Changing a nanobody against a Natronomonas DUF3006 protein

The surface this binder covers is a helical stretch of a DUF3006 family protein from Natronomonas, together with a neighbouring patch of strands and loops. The binder is a nanobody (VHH), with binding loops called CDR1, CDR2 and CDR3. Nothing here was measured: all structures and outcomes are computed predictions.

Target sequence: MTLLSGSAVAADAGDTAVVDQVGEEYALIFVEEGGQQEGRLVETTELPEEGRHANAVLREVDGEWTYDEAETERRYEAAQSRFDELSEDL

Starting binder: QVQLQESGGGLVQAGGSLKLSCTASGLTFSLYIMGWFRQIARKKREFVASIGPGGTRINYLDSVKGRFIISRDDAKNTLYLQMNSLKPEDTAVYYCAAVRVPGGPGSGPNLEYWGQGTQVTVSS

A model of the two together, with the target as the first chain:
Amino acid sequence: MTLLSGSAVAADAGDTAVVDQVGEEYALIFVEEGGQQEGRLVETTELPEEGRHANAVLREVDGEWTYDEAETERRYEAAQSRFDELSEDL
Amino acid sequence: QVQLQESGGGLVQAGGSLKLSCTASGLTFSLYIMGWFRQIARKKREFVASIGPGGTRINYLDSVKGRFIISRDDAKNTLYLQMNSLKPEDTAVYYCAAVRVPGGPGSGPNLEYWGQGTQVTVSS
């Protein structure tokens, strides 16, 4: 059976993680597995440089974390849209 | 429990300046988009400024651009609003708000938090 998605080559990029905090030597990320999140401390240099910030979305590809810019931006846009909606609450 | 506490409001003459602060506790400050809103009397609360994690993605209400400067110090869990060249129409209760990016670490059902507000009164 194809691996979950059936897309070309590693199309289901294994785990997804979200960056919590980034320190000088270590970062705290949360790995999503089956709808749950598990905190994991990793060396900061193991993260793609573009993803070394809070809320960065990471995808695991071939044992390495890669930065998912599109999903990161999508989530930020959703949060920013929430600010716009708050102006209408009163 | 999450608390956002504003300070720095007061009475000031038109043309003057004030700096508002908002100190956060009970949340991981660096994960939140932070912002300021204001409410004039019984009108709708209006957006004033927002700033994303790490000090990026800054946005302003058009009428305050060039006069107000939003900033954050994540080490102190504090959001700021430097208000310059104040006008009587800036008179309002100013509120600090924190909004969670969806799907972030440890997200719960609450996506936003509010402070209690601080009064800014600009006399003509």
């Amino acid at each position: 059976m194809t691996l979950l998605s059936g897309s070309a080559v590693a199309a289901d990029a294994g785990d997804t993680a979200v960056v919590d905090q980034v320190g000088e030597e270590y970062a705290l990320i949360f790995v999503e597995e089956g709808g749950q999140q598990e905190g994991r401390l990793v060396e900061t240099t193991e993260l793609p440089e573009e993803g070394r910030h809070a809320n960065a979305v990471l995808r695991e590809v071939d044992g390495e974390w890669t930065y998912d810019e599109a999903e990161t931006e999508r989530r930020y846009e959703a949060a920013q849209s929430r600010f716009d909606e708050l102006s209408e609450d009163l | 429990q999450v608390q956002l506490q504003e300070s720095g409001g007061g009475l000031v003459q038109a043309g003057g300046s004030l700096k508002l602060s908002c100190t956060a506790s009970g949340l991981t400050f660096s994960l939140y988009i932070m912002g300021w809103f204001r409410q004039i009397a019984r009108k709708k609360r209006e957006f004033v400024a927002s700033i994303g994690p790490g000090g990026t993605r800054i946005n302003y209400l058009d009428s305050v651009k060039g006069r107000f400067i939003i900033s954050r110090d994540d080490a102190k869990n504090t959001l700021y609003l430097q208000m310059n060249s104040l006008k009587p129409e800036d008179t309002a209760v100013y509120y600090c708000a924190a909004v969670r990016v969806p799907g972030g670490p440890g997200s719960g059902p609450n996506l936003e938090y509010w402070g209690q507000g601080t009064q800014v009164t600009v006399s003509s």

Numbering runs sequentially along each chain, not by an antibody scheme. Every change is made in the binder, and each variant is built from and compared with the incumbent, the best design so far.

Problem: Is the Ser30Tyr variant predicted to bind the target more strongly?

Solution: Yes, it appears to bind more strongly, and it becomes the incumbent. In CDR1, Ser30 only grazes target Ala54. Tyrosine hydrogen-bonds to target Asp20 and lies against both Asp20 and Gln21. Its long, hydroxyl-tipped side chain seems well suited to reaching this polar strand.

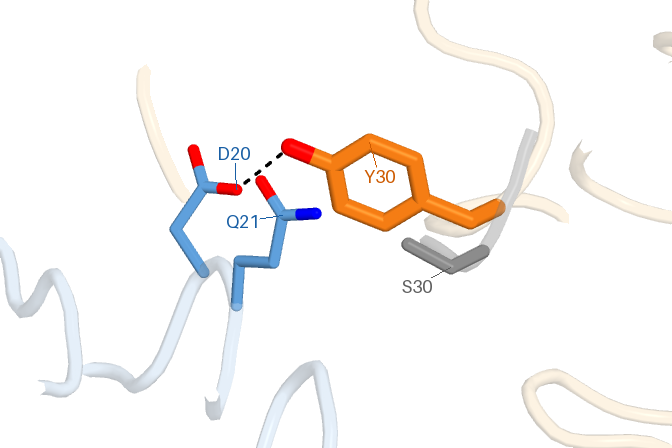
Ser30Tyr beside target Asp20 and Gln21, with the old side chain gray, the new one orange and target residues blue. Each close-up shows one of several predicted models, with close polar atoms joined by dashes; only those that persist from model to model count as bonds in the text.

Problem: Does Tyr30Ser/Arg57Tyr/Arg100Ala favour predicted binding or disfavour it?

Solution: It strongly disfavours it, and the model cannot place the binder reliably. The changes remove Tyr30's bond to target Asp20, the CDR2 arginine that pairs with target Glu73 and rests on Tyr76, and a CDR3 arginine that skims target Ala79. Their separate effects are unknown.

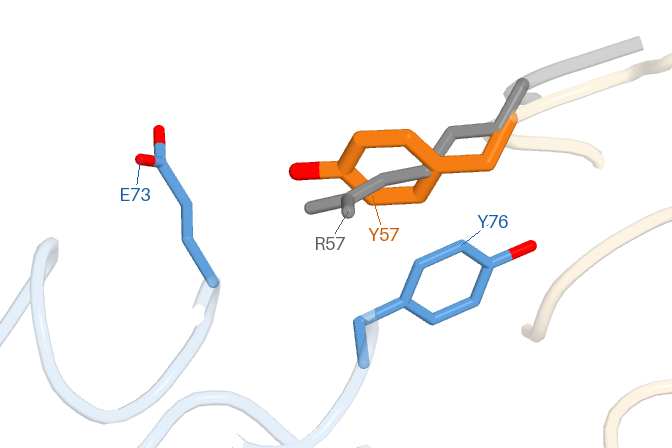
Arg57Tyr with target Glu73 and Tyr76.

Problem: What verdict would you give Ile33Gln/Val99Leu/Gly106Met for binding the target?

Solution: Very unfavourable; predicted binding drops sharply. In CDR1, Ile33 sits against target Tyr76, Ala79 and Phe83. Glutamine adds a hydrogen bond to target Gln80 but keeps only Phe83 of the old partners. In CDR3, Leu99 has the same neighbours as valine, while Met106 reaches target Phe30. Binder Phe47 loses touch with target Phe83. Putting a polar group on a hydrophobic helix face may be costly, though no change is isolated.

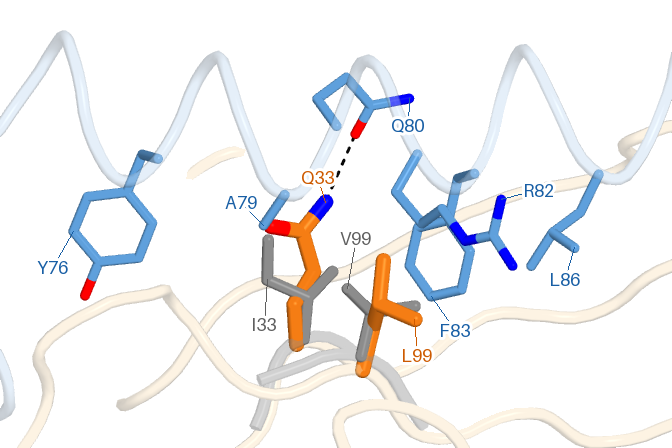
Val99Leu and Ile33Gln with target Tyr76, Ala79, Arg82 and Phe83.

Problem: Is the Gly35Arg variant expected to bind the target more tightly than the incumbent?

Solution: No; predicted binding is far weaker, with no dependable arrangement of the complex. Gly35, at the end of CDR1, just brushes target Phe83. Having no side chain, it probably leaves space for that ring, which a long, charged arginine would crowd.

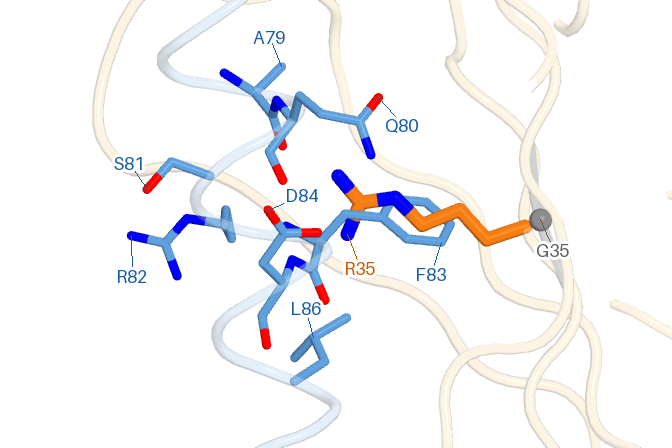
Gly35Arg, laid onto the earlier design's pose, with target Gln80, Phe83 and Asp84.

Problem: How would binding to the target shift if the binder took on Leu31Lys/Pro53Ile/Val101Phe?

Solution: It would likely weaken a great deal in the model. Lys31 in CDR1 trades a backbone hydrogen bond to target Asn55 for a salt bridge with Asp20. Ile53 in CDR2 meets target Asn55 and Tyr76 more fully than proline does, and Phe101 in CDR3 keeps valine's partners, target Asn55, Arg75 and Tyr76. However, binder Pro102 leaves target Ala79, and binder Gly103 loses its backbone bonds to target Gln37 and Arg75. Added bulk may displace CDR3, but the cause cannot be pinned on one change.

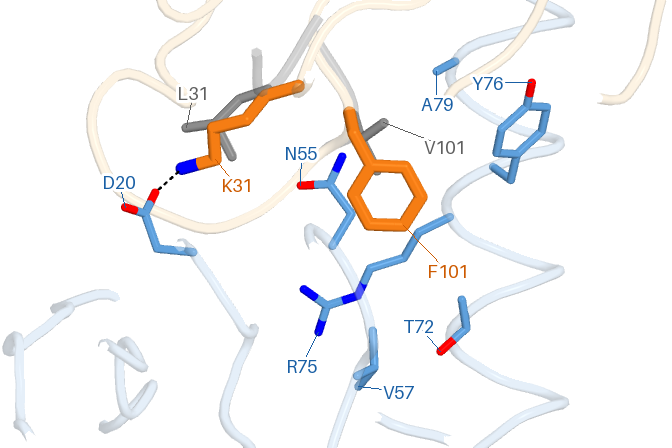
Val101Phe and Leu31Lys with target Asp20, Asn55, Arg75 and Tyr76.

Problem: I'm sorry to bother you, but could you say whether Leu31Ser/Asn59Ala/Leu111Ile is favourable for binding the target?

Solution: No, it is predicted to be unfavourable. Ser31 retains the backbone bond to target Asn55, Ala59 in CDR2 gives up a faint contact with target Gln80, and Ile111 in CDR3 gains a faint one with target Arg82. The tip of CDR3 meanwhile loses contacts with target Val18, Gln37 and Arg75. That may explain the decline, although which change loosens the tip is unclear.

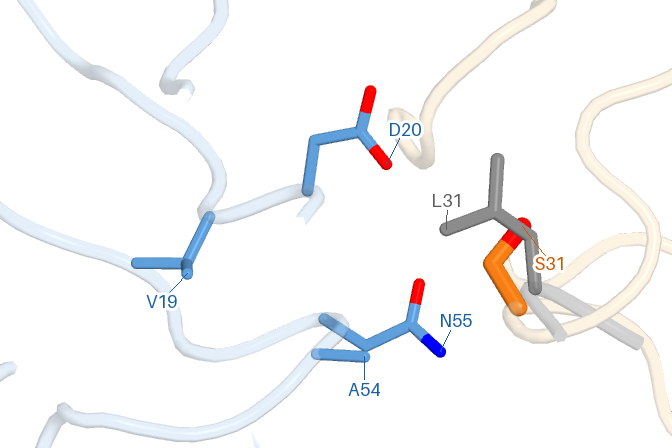
Leu31Ser with target Asp20, Ala54 and Asn55.

Problem: Is the Tyr30Leu variant predicted to bind the target more strongly?

Solution: No, it appears to bind more weakly. Leucine loses tyrosine's hold on target Asp20 and Gln21 and merely grazes Ala54 and Asn55. CDR3 also sheds contacts with target Val18, Arg75 and Ala79, though binder Pro53 gains Tyr76. In this design, tyrosine's reach and hydrogen bond seem to offer something that hydrophobic bulk does not.

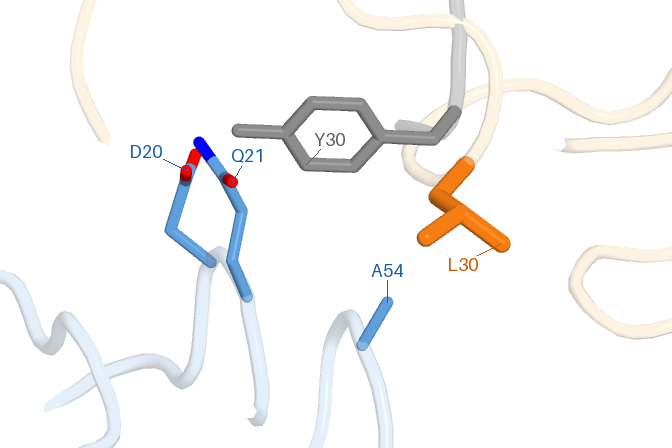
Tyr30Leu with target Asp20, Gln21 and Ala54.

Problem: Does Gly104Arg favour binding or disfavour it?

Solution: It disfavours it heavily in the prediction. Gly104, at the CDR3 tip, bonds through its backbone to target Gln37, which arginine hardly reaches. Binder Gly106 also loses its bond to Gln37, and binder Pro105 leaves target Asp20. The turn probably depends on glycine's small size and backbone freedom.

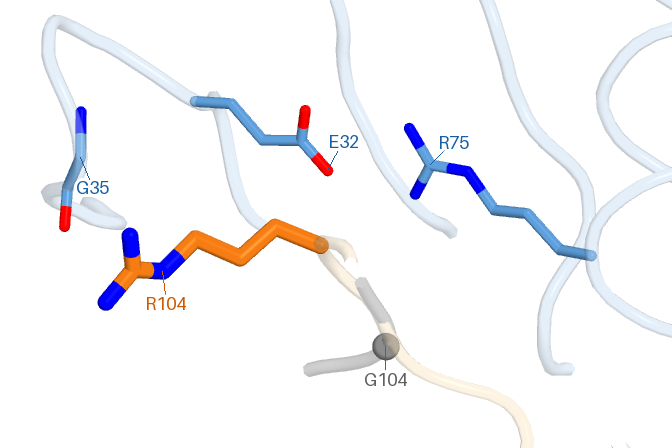
Gly104Arg, with the old binder laid onto the new pose, near target Glu32, Gly35 and Arg75.

Problem: What verdict would you give Ser50Pro for binding the target?

Solution: Neutral; predicted binding is about flat, and the incumbent stays. Ser50 in CDR2 lightly touches target Gln80 and Phe83. Proline settles against Gln80, but binder Phe47 loses its backbone bond to target Ser87. The gain and loss may cancel.

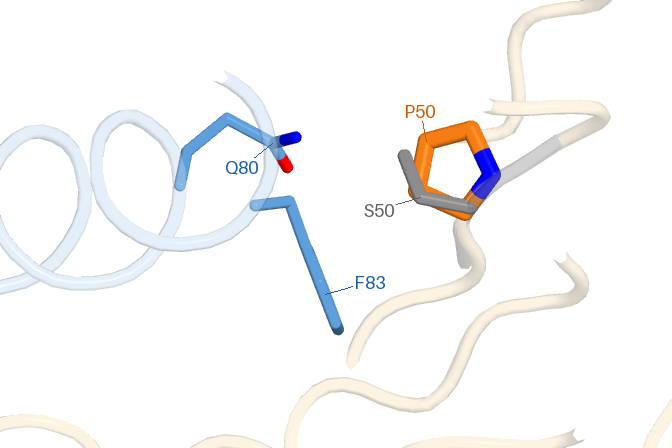
Ser50Pro with target Gln80 and Phe83.

Problem: In the model, does the Gly35Leu variant bind the target more tightly than the incumbent?

Solution: No; modelled binding is much weaker, and the binder's position is uncertain. Leucine would ordinarily suit an aromatic neighbour such as target Phe83, yet it fares poorly, as arginine does. This suggests that space matters here more than charge.

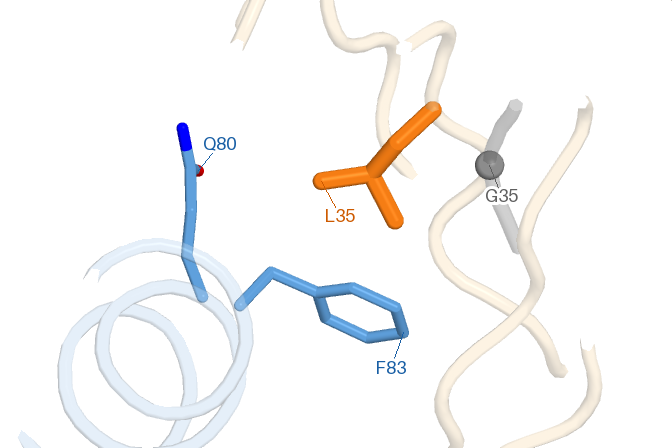
Gly35Leu with target Gln80 and Phe83.

Problem: How would predicted binding to the target shift if the binder took on Gly103Ser?

Solution: It would likely weaken. Serine keeps glycine's backbone bonds to target Gln37 and Arg75, but its neighbours in CDR3 suffer: Gly104 loses its bond to Gln37, and Pro105 leaves target Val18 and Asp20. Even a small side chain seems enough to reshape this turn.

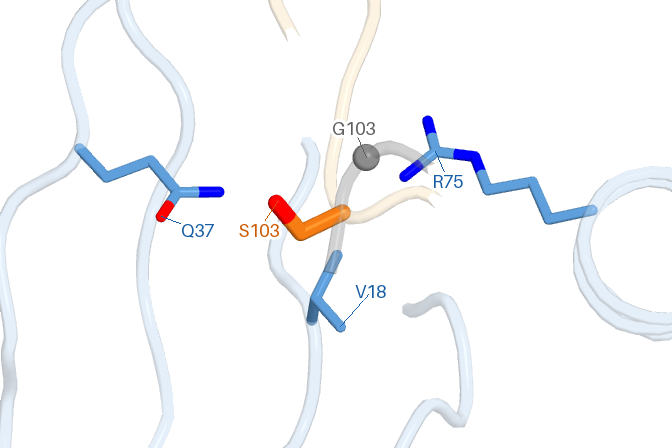
Gly103Ser with target Val18, Gln37 and Arg75.

Problem: Could you say whether Gly35Leu/Pro53Ile/Pro102Lys is favourable for binding the target?

Solution: No, it is predicted to be very unfavourable, and no trustworthy complex emerges. In the incumbent, Pro53 skims target Asn55 and Tyr76, and Pro102 rests on target Arg75 and Ala79. Gly35Leu alone has a similar outcome, so little can be learned about either proline.

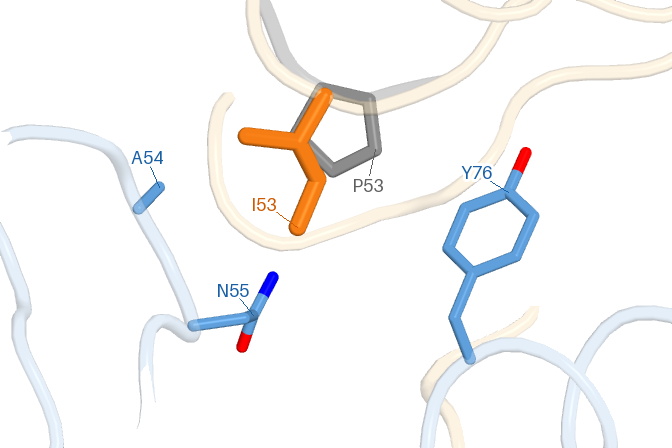
Pro53Ile, laid onto the earlier design's pose, with target Ala54, Asn55 and Tyr76.

Problem: Is the Leu31Arg variant predicted to bind the target more strongly?

Solution: Yes, it appears to bind more strongly, and it is the new incumbent. Leucine offers a backbone bond to target Asn55. Arginine lies against target Asp20 and Asn55, forming a salt bridge with the first and a hydrogen bond with the second. Binder Ile33, Ala97 and Pro105 gain contacts with target Gln80, Phe83 and Gln37, respectively, although Gly103 loses its backbone bonds and Pro102 leaves target Ala79. Arginine's broad, charged end probably suits this acidic, polar patch. Lysine also pairs with Asp20, but its accompanying changes prevent a fair comparison.

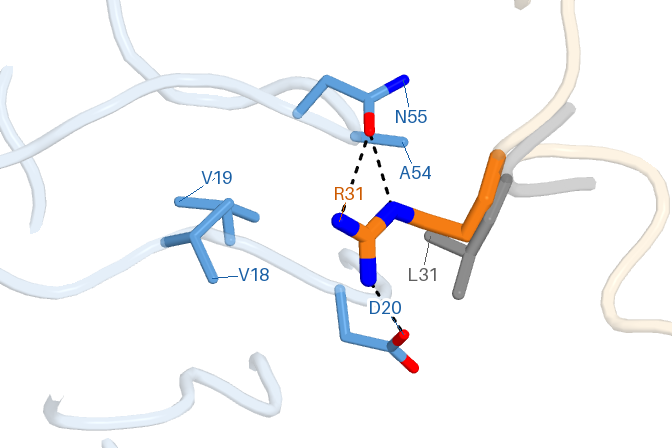
Leu31Arg with target Asp20, Ala54 and Asn55.

Problem: Does Tyr30Ser/Arg57Gly/Pro102Gln favour binding or disfavour it?

Solution: It favours it in the prediction, and all three changes pass into the incumbent. Ser30 gives up target Asp20 and Gln21 but makes a backbone bond to Asn55, while binder Thr28 takes up Gln21. Gly57 loses the salt bridge to target Glu73 and only brushes Tyr76 and Gln80. Gln102 stays against target Arg75, adds a backbone bond to it, and hydrogen-bonds to Arg74. Binder Arg31 sits less closely on target Asn55, and binder Pro105 leaves Gln37.

Glutamine's new bonds are a plausible benefit, and Arg31 may make tyrosine's hold on Asp20 redundant, but no single change can be credited. Neither Tyr30 nor Arg57 seems essential in this setting.

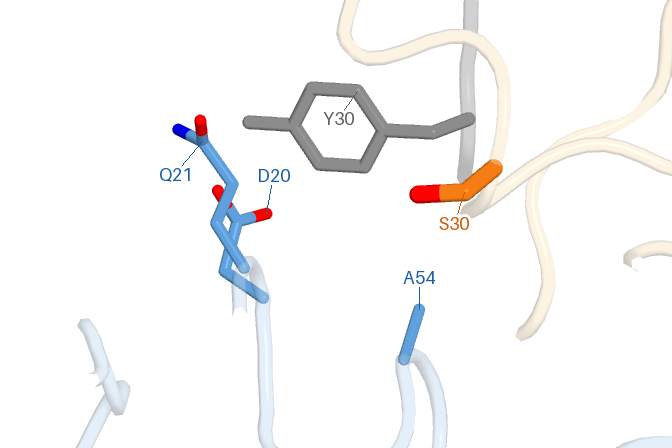
Tyr30Ser with target Asp20, Gln21 and Ala54.

Problem: What verdict would you give Ser50Asp for binding the target?

Solution: Unfavourable; predicted binding goes down. Aspartate keeps serine's contact with target Phe83 and adds a hydrogen bond to Gln80, but it brings a negative charge close to target Asp84. Repulsion probably outweighs the new bond, which fits the tolerance of uncharged proline here.

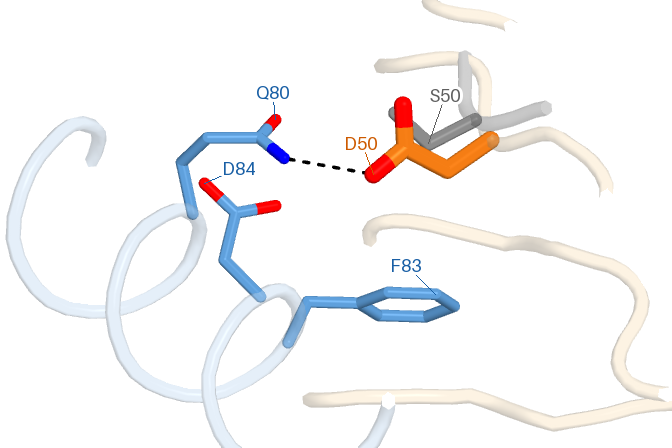
Ser50Asp with target Gln80, Phe83 and Asp84.

Problem: Is the Ile33Pro/Gly35Ala/Gly104Ser variant expected to bind the target more tightly than the incumbent?

Solution: No; predicted binding is far weaker, and the model settles on no reliable placement. The changes replace the isoleucine spanning target Tyr76, Ala79, Gln80 and Phe83, add a methyl group near Phe83, and alter the glycine bonded to target Gln37. Any of these could be harmful, so whether alanine alone fits at position 35 remains open.

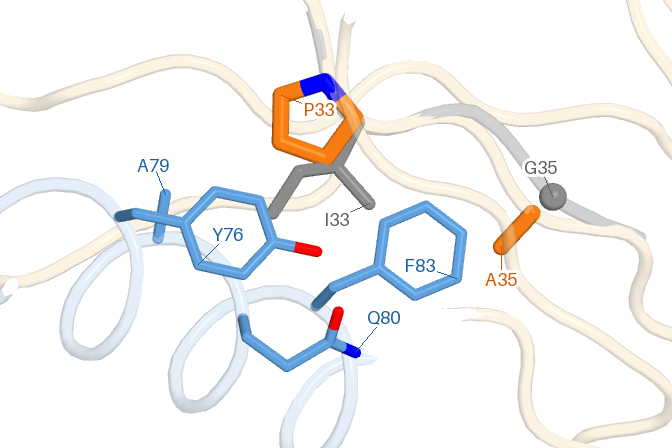
Ile33Pro and Gly35Ala, laid onto the earlier design's pose, with target Tyr76, Ala79, Gln80 and Phe83.

Problem: How would binding to the target shift if the binder took on Val101Tyr/Gln102Tyr/Glu112Val?

Solution: It is predicted to weaken greatly, leaving the complex poorly defined. Val101 nestles among target Asn55, Arg75, Tyr76 and Ala79, Gln102 bonds to target Arg74 and Arg75, and Glu112 forms a salt bridge with target Arg82. The new rings may crowd CDR3, and valine cannot pair with a charge, but these effects are not separated.

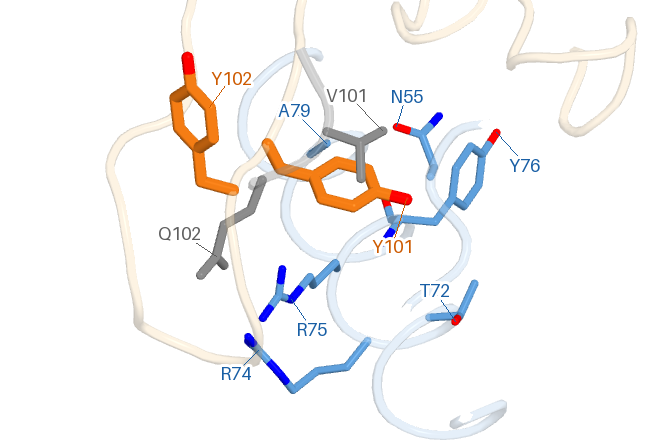
Val101Tyr and Gln102Tyr, laid onto the earlier design's pose, with target Asn55, Arg74, Arg75 and Tyr76.

The best design overall is the starting binder with Leu31Arg/Arg57Gly/Pro102Gln, position 30 having returned to serine. It is predicted to bind far better than the start, with a confidently modelled interface.

Final binder: QVQLQESGGGLVQAGGSLKLSCTASGLTFSRYIMGWFRQIARKKREFVASIGPGGTGINYLDSVKGRFIISRDDAKNTLYLQMNSLKPEDTAVYYCAAVRVQGGPGSGPNLEYWGQGTQVTVSS

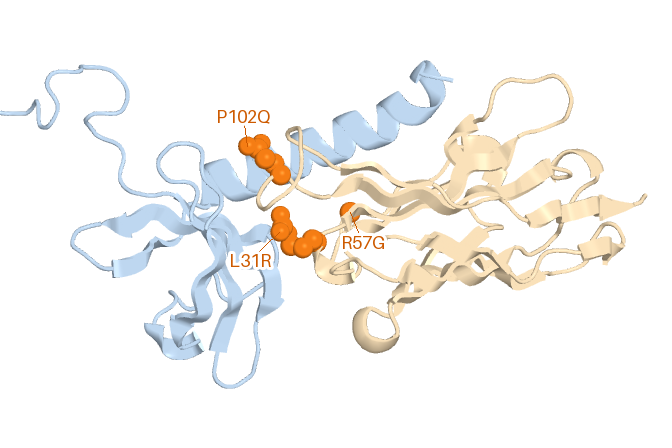
The whole final complex, with the target pale blue, the binder pale orange and side chains that differ from the start as orange spheres.

What, then, does this target want? The predictions favour a hydrophobic cover for its helical face. Binder Ile33, Phe37, Phe47, Ala97 and Val99 gather around target Phe83, Val101 lies against target Tyr76 and Ala79, and framework Trp114 covers target Leu86 and Leu90. Most of this support comes from modelled contacts rather than isolated changes.

Around that core, the predictions favour matched polar groups, most clearly arginine at binder position 31 for target Asp20 and Asn55. Tyrosine at 30 helps while 31 is leucine, but serine serves in the best design. That design also uses Gln102 for target Arg74 and Arg75, and Glu112 for target Arg82, though neither is tested alone.

The predictions also favour keeping glycine at binder position 35, beside target Phe83, and at 103 and 104 in the CDR3 turn. They argue against large side chains at 35 and a negative charge at 50, near target Asp84. They suggest caution, too, with aromatic rings at 101 and replacements for Ile33, which fare badly but appear only in combinations.